Substitutions in a minibinder against peptide deformylase

The target is peptide deformylase from a Rhodobiaceae bacterium.

Target sequence: MAIKEIITVPSSILKKISSSVEVVDEEIRSTLGDMLETMYAAPGIGLAAIQIGIPKRMIVIDVSEERNEPHCFINPEIMKPSKTIASFEEGCLSVPGVWEEIERPDKCSVKYLNRDGKECEKNYSGLMATVIQHEMDHLEGIVFVDHLSRLKKGISIKKSIKFQKNPVKEDRLAKYHNDKKS

Starting binder: MSEAEERIRRYRRLFRALWRLARRVARERSGSGDEEEVQKLFYKFVYNREAVREEVEEEIEEEERQ

The structures and binding effects described here are a model's predictions, presumably sensible ones, and none was measured.

Step 1 was R10L/Q39E. In the binder's first helix, Arg10 had no lasting contact with the target, while Gln39, in the second helix, lay against target Leu127 and hydrogen bonded to its backbone. The pair outperformed the start in silico and became the running best. Leu10 reached target Ala174, Glu39 kept the Leu127 contact and bond, and the pose shifted, with binder Tyr11 trading target Tyr40 for Pro43. A carboxylate may be a better partner for a backbone NH, but the added hydrophobic contact could equally explain the gain.

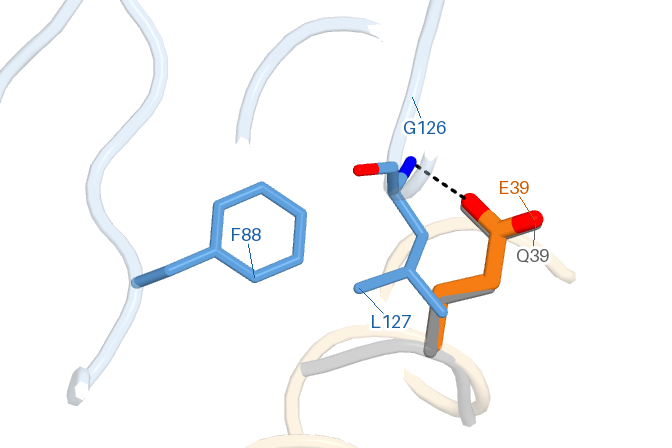
Q39E beside target Phe88, Gly126 and Leu127, with the old side chain gray, the new one orange and target residues blue. In every panel, a dashed line is a polar contact in that particular model; the text goes by what most predictions agree on, which may be fewer bonds.

Step 2 tried R49P in the third helix, where binder Arg49 touched target Pro43 and formed a salt bridge with Asp171. It ranked about the same and was not kept. Pro49 rested against target Arg172 instead, so the salt bridge appeared dispensable.

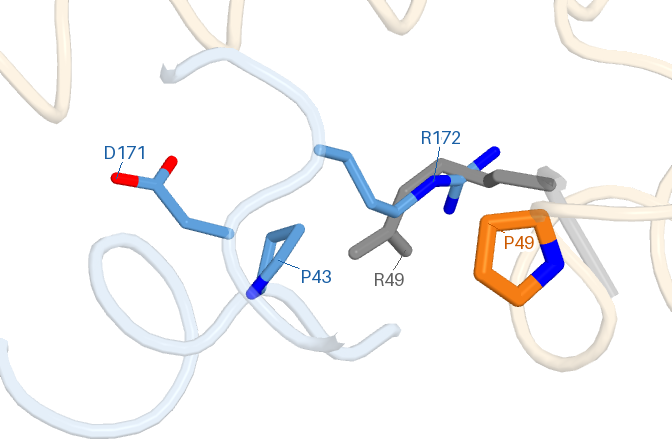
R49P with target Pro43, Asp171 and Arg172.

Step 3 combined E39R/E57D. Binder Glu39 held the backbone bond to target Leu127, and Glu57, in the third helix, only grazed target Leu173. The predicted effect was strongly negative, and both were discarded. Asp57 found a salt bridge with target Lys175, but Arg39 touched Leu127 without bonding to it. Binder Arg16 and Trp19 also lost contact with target Glu65 and Leu127, respectively, and binder Tyr43 lost its hydrogen bond to target His134. Arginine cannot accept a hydrogen bond, which made it the likelier culprit, though this step could not separate the two.

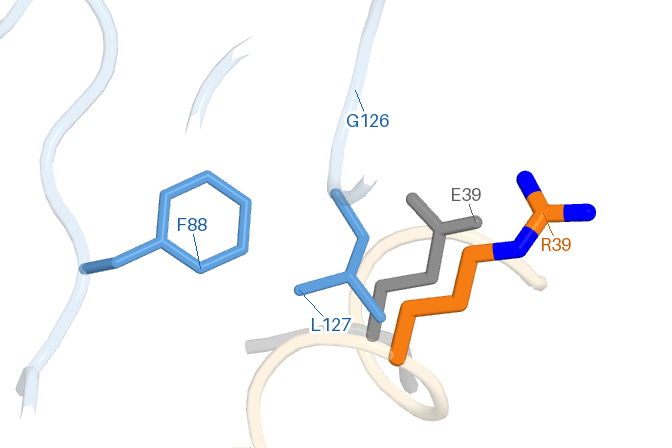
E39R near target Phe88, Gly126 and Leu127.

Step 4 made E39K alone, again replacing the binder glutamate bonded to target Leu127. It ranked worse, so Glu39 stayed. Lys39 still touched Leu127 but made no hydrogen bond, and a new salt bridge between binder Glu6 and target Lys181 did not compensate. This suggested that the site favors an acceptor over a positive charge.

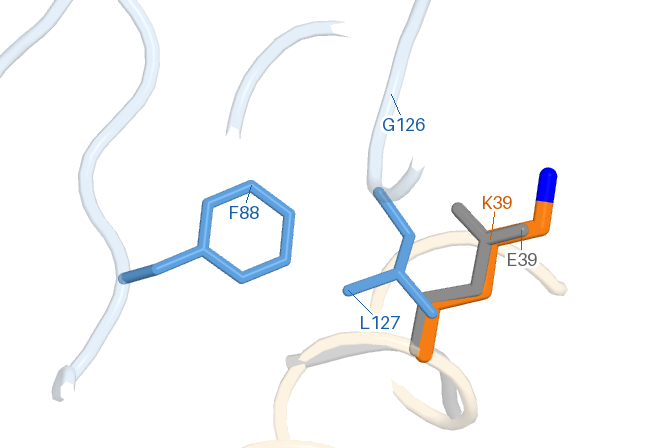
E39K near target Phe88, Gly126 and Leu127.

Step 5 was I60V, at a third-helix residue with no persistent target contact. The ranking was essentially unchanged, and the substitution was dropped. Val60 did not engage the target either, so removing a methyl group probably mattered little there.

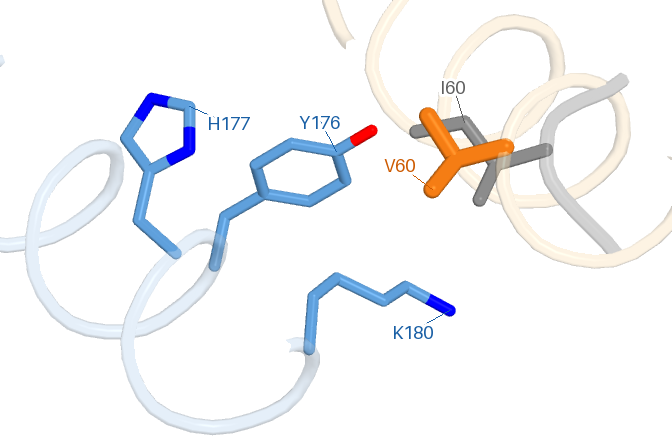
I60V with target Tyr176, His177 and Lys180.

Step 6 paired R23V/E50K. Binder Arg23, in the first helix, formed a salt bridge with target Glu65, and Glu50, in the third, brushed target Arg172. The design was predicted to bind worse and was set aside. Neither new residue held a target contact. Binder Arg16 also came away from Glu65, while Trp19 lost its contact with target Leu127 and its hydrogen bond to the Val63 backbone. The salt bridge may have steadied this stretch of helix, although placing lysine near Arg172 could also have hurt.

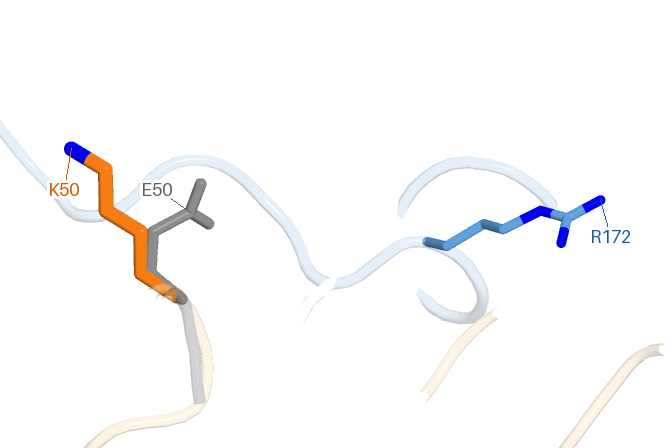
E50K with target Arg172.

Step 7 tested L10I/E39D, where binder Leu10 touched target Ala174 and Glu39 bonded to target Leu127. The predicted effect was neutral, and the running best stood. Ile10 met target Ala174, His177 and Asn178, while Asp39 kept the backbone bond and added contact with target Phe88. A shorter carboxylate apparently served as well, consistent with the preference for an acceptor.

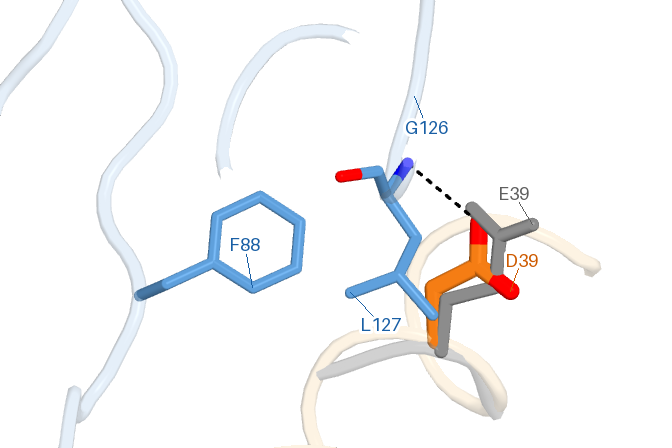
E39D beside target Phe88, Gly126 and Leu127.

Step 8 introduced I8W in the first helix, where the isoleucine lay against target Tyr40 and Ala41. It performed about equally in silico and was not adopted. Trp8 touched only Tyr40, and binder Tyr11 moved from target Pro43 to Tyr40. The larger ring seemed to rearrange contacts without improving the fit.

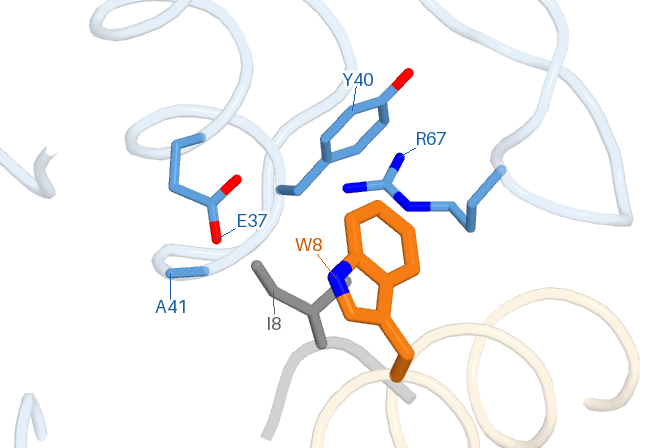
I8W with target Glu37, Tyr40, Ala41 and Arg67.

Step 9 reversed a first-helix charge with R12E. Binder Arg12 touched target Glu66 and Arg67 and hydrogen bonded to the Glu66 backbone. The ranking hardly moved, and Arg12 was retained. Glu12 kept only the Arg67 contact, while binder Glu61 gained a salt bridge with target Lys180. With an acidic and a basic target residue side by side, either charge may be acceptable here.

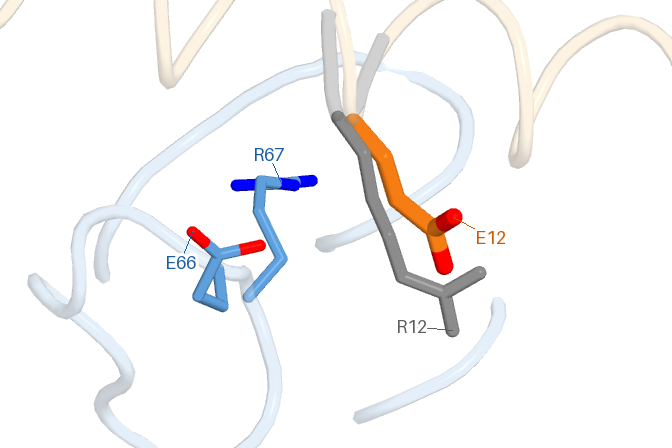
R12E with target Glu66 and Arg67.

Step 10 was R23K, at the binder arginine paired with target Glu65. It was predicted to bind about as well and was not carried forward. Lys23 preserved the salt bridge, suggesting that positive charge mattered more than arginine's particular shape.

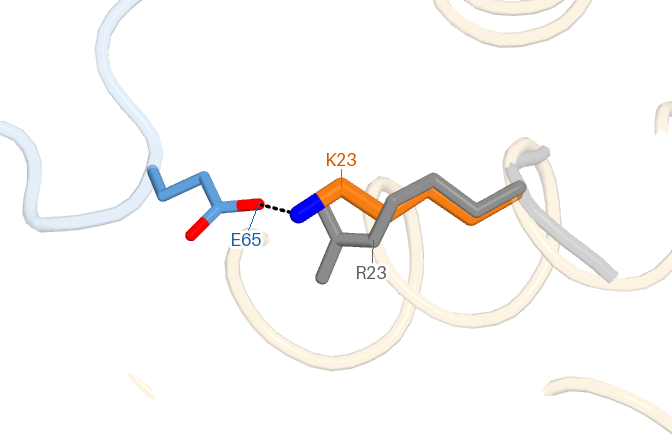
R23K with target Glu65.

Step 11 returned to binder Ile60, which had no stable target partner, with I60L. The result ranked level with the running best, which stayed. Leu60 reached target His177, and binder Glu61 paired with target Lys180. Contacts with this end of the target seemed to add little.

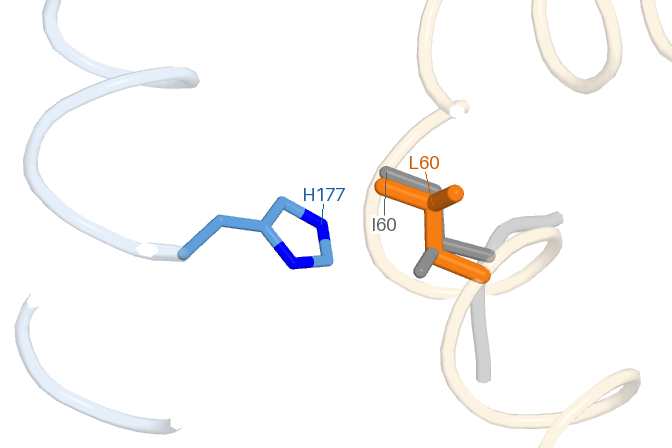
I60L with target His177.

Step 12 joined R20V/E61D. Binder Arg20, in the first helix, skimmed target Glu65, and Glu61, in the third, skimmed target Tyr176. There was no appreciable predicted effect, and neither was kept. Val20 remained marginally near Glu65, and Asp61 had no lasting contact. Small changes appeared elsewhere, including a hydrogen bond from binder Asn48 to target Glu89, but both substituted positions were probably too peripheral to matter.

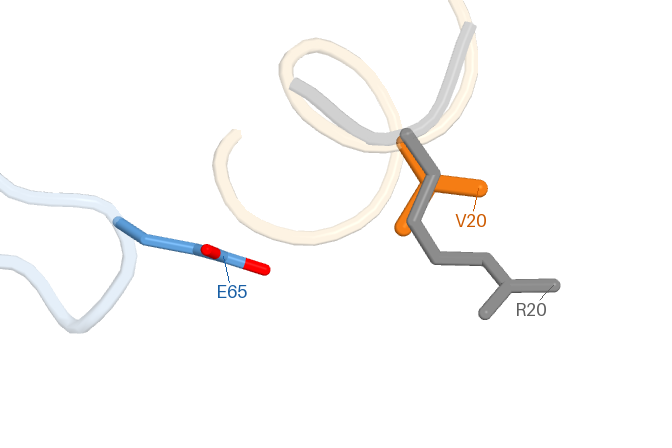
R20V with target Glu65.

Step 13 made Y47F in the second helix. Binder Tyr47 sat among target Gly44, Ile45, Gly91 and Leu93 and hydrogen bonded to the Ile45 backbone. The variant ranked about the same, leaving Tyr47 in place. Phe47 lost the bond and the Gly44 and Ile45 contacts but lay against Gly91, Cys92 and Leu93. The hydroxyl thus looked optional as long as the ring remained.

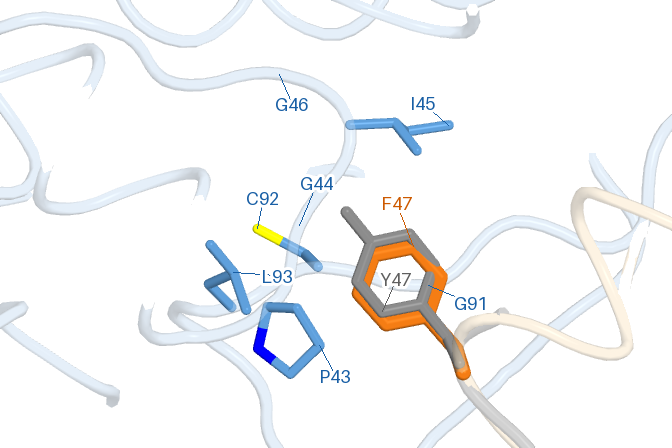
Y47F among target Pro43, Gly44, Ile45, Gly46, Gly91, Cys92 and Leu93.

Step 14 tried K44H/Y47L, both in the second helix. Binder Lys44 formed a salt bridge with target Glu89, and Tyr47 occupied the site between target Ile45 and Leu93. The pair underperformed badly in silico and was dropped. His44 made a hydrogen bond to Glu89 in place of the salt bridge, and Leu47 lay against target Glu89, Glu90, Gly91 and Trp99, away from Ile45 and Leu93. Binder Arg12, Arg16 and Trp19 also lost contacts. Leucine may have failed to fill the space an aromatic ring occupied, but the lost charge pair could share the blame.

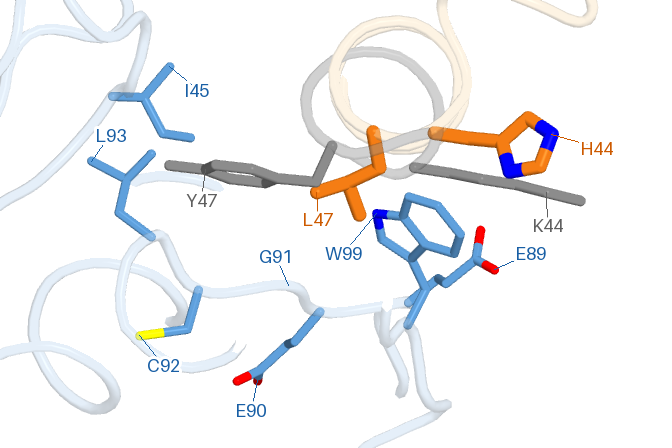
K44H/Y47L with target Ile45, Glu89, Glu90, Gly91, Cys92, Leu93 and Trp99.

Step 15 was Y11N, at a first-helix tyrosine resting on target Ala41 and Pro43. The predicted effect was positive, and this became the running best. Asn11 kept the Pro43 contact and hydrogen bonded to the backbone of target Tyr40 and Ala41, although binder Arg12 lost contact with target Glu66. Those target residues lie at the end of a helix, where backbone carbonyls are often exposed, so a small amide donor probably suited the spot better than a bulky ring.

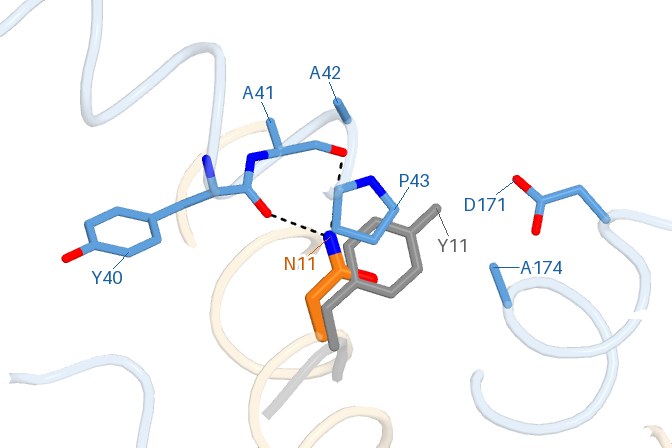
Y11N with target Tyr40, Ala41, Ala42, Pro43, Asp171 and Ala174.

The best design overall was the one from step 15, which carried R10L/Y11N/Q39E, ranked better than the start and had a confidently predicted interface.

Final binder: MSEAEERIRLNRRLFRALWRLARRVARERSGSGDEEEVEKLFYKFVYNREAVREEVEEEIEEEERQ

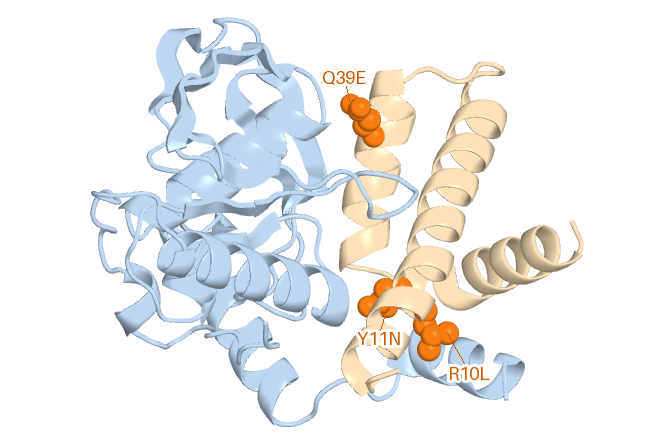
The final complex, with the target pale blue, the binder pale orange and the side chains that differ from the start as orange spheres.

The predictions favor a binder whose first two helices present a hydrophobic core to the target. Binder Phe15, Trp19, Phe42, Tyr43 and Val46 covered the surface around target Ile45 and Leu127, with Trp19 also bonding to the Val63 backbone and Tyr43 to His134. None of these was substituted, so their importance is inferred from contacts alone. Beside them, binder position 47 appears to need an aromatic ring, either tyrosine or phenylalanine, near target Gly91 and Leu93.

Around that core, the predictions favor polar side chains matched to the target's backbone: asparagine at binder position 11 for target Tyr40 and Ala41, and an acceptor such as glutamate or aspartate at 39 for target Leu127. Arginine or lysine at 23, facing target Glu65, and lysine at 44, facing target Glu89, look worth keeping, though those charges were removed only in paired substitutions. Leucine at 10 arrived in an improved design, but its own contribution was never isolated.

The clearest thing to avoid is a positive charge at binder position 39, followed by the combinations R23V/E50K and K44H/Y47L. Binder positions 8, 12, 20, 49, 60 and 61 tolerated the substitutions tried, and extra contacts with the target's C-terminal stretch were not enough by themselves to improve predicted binding.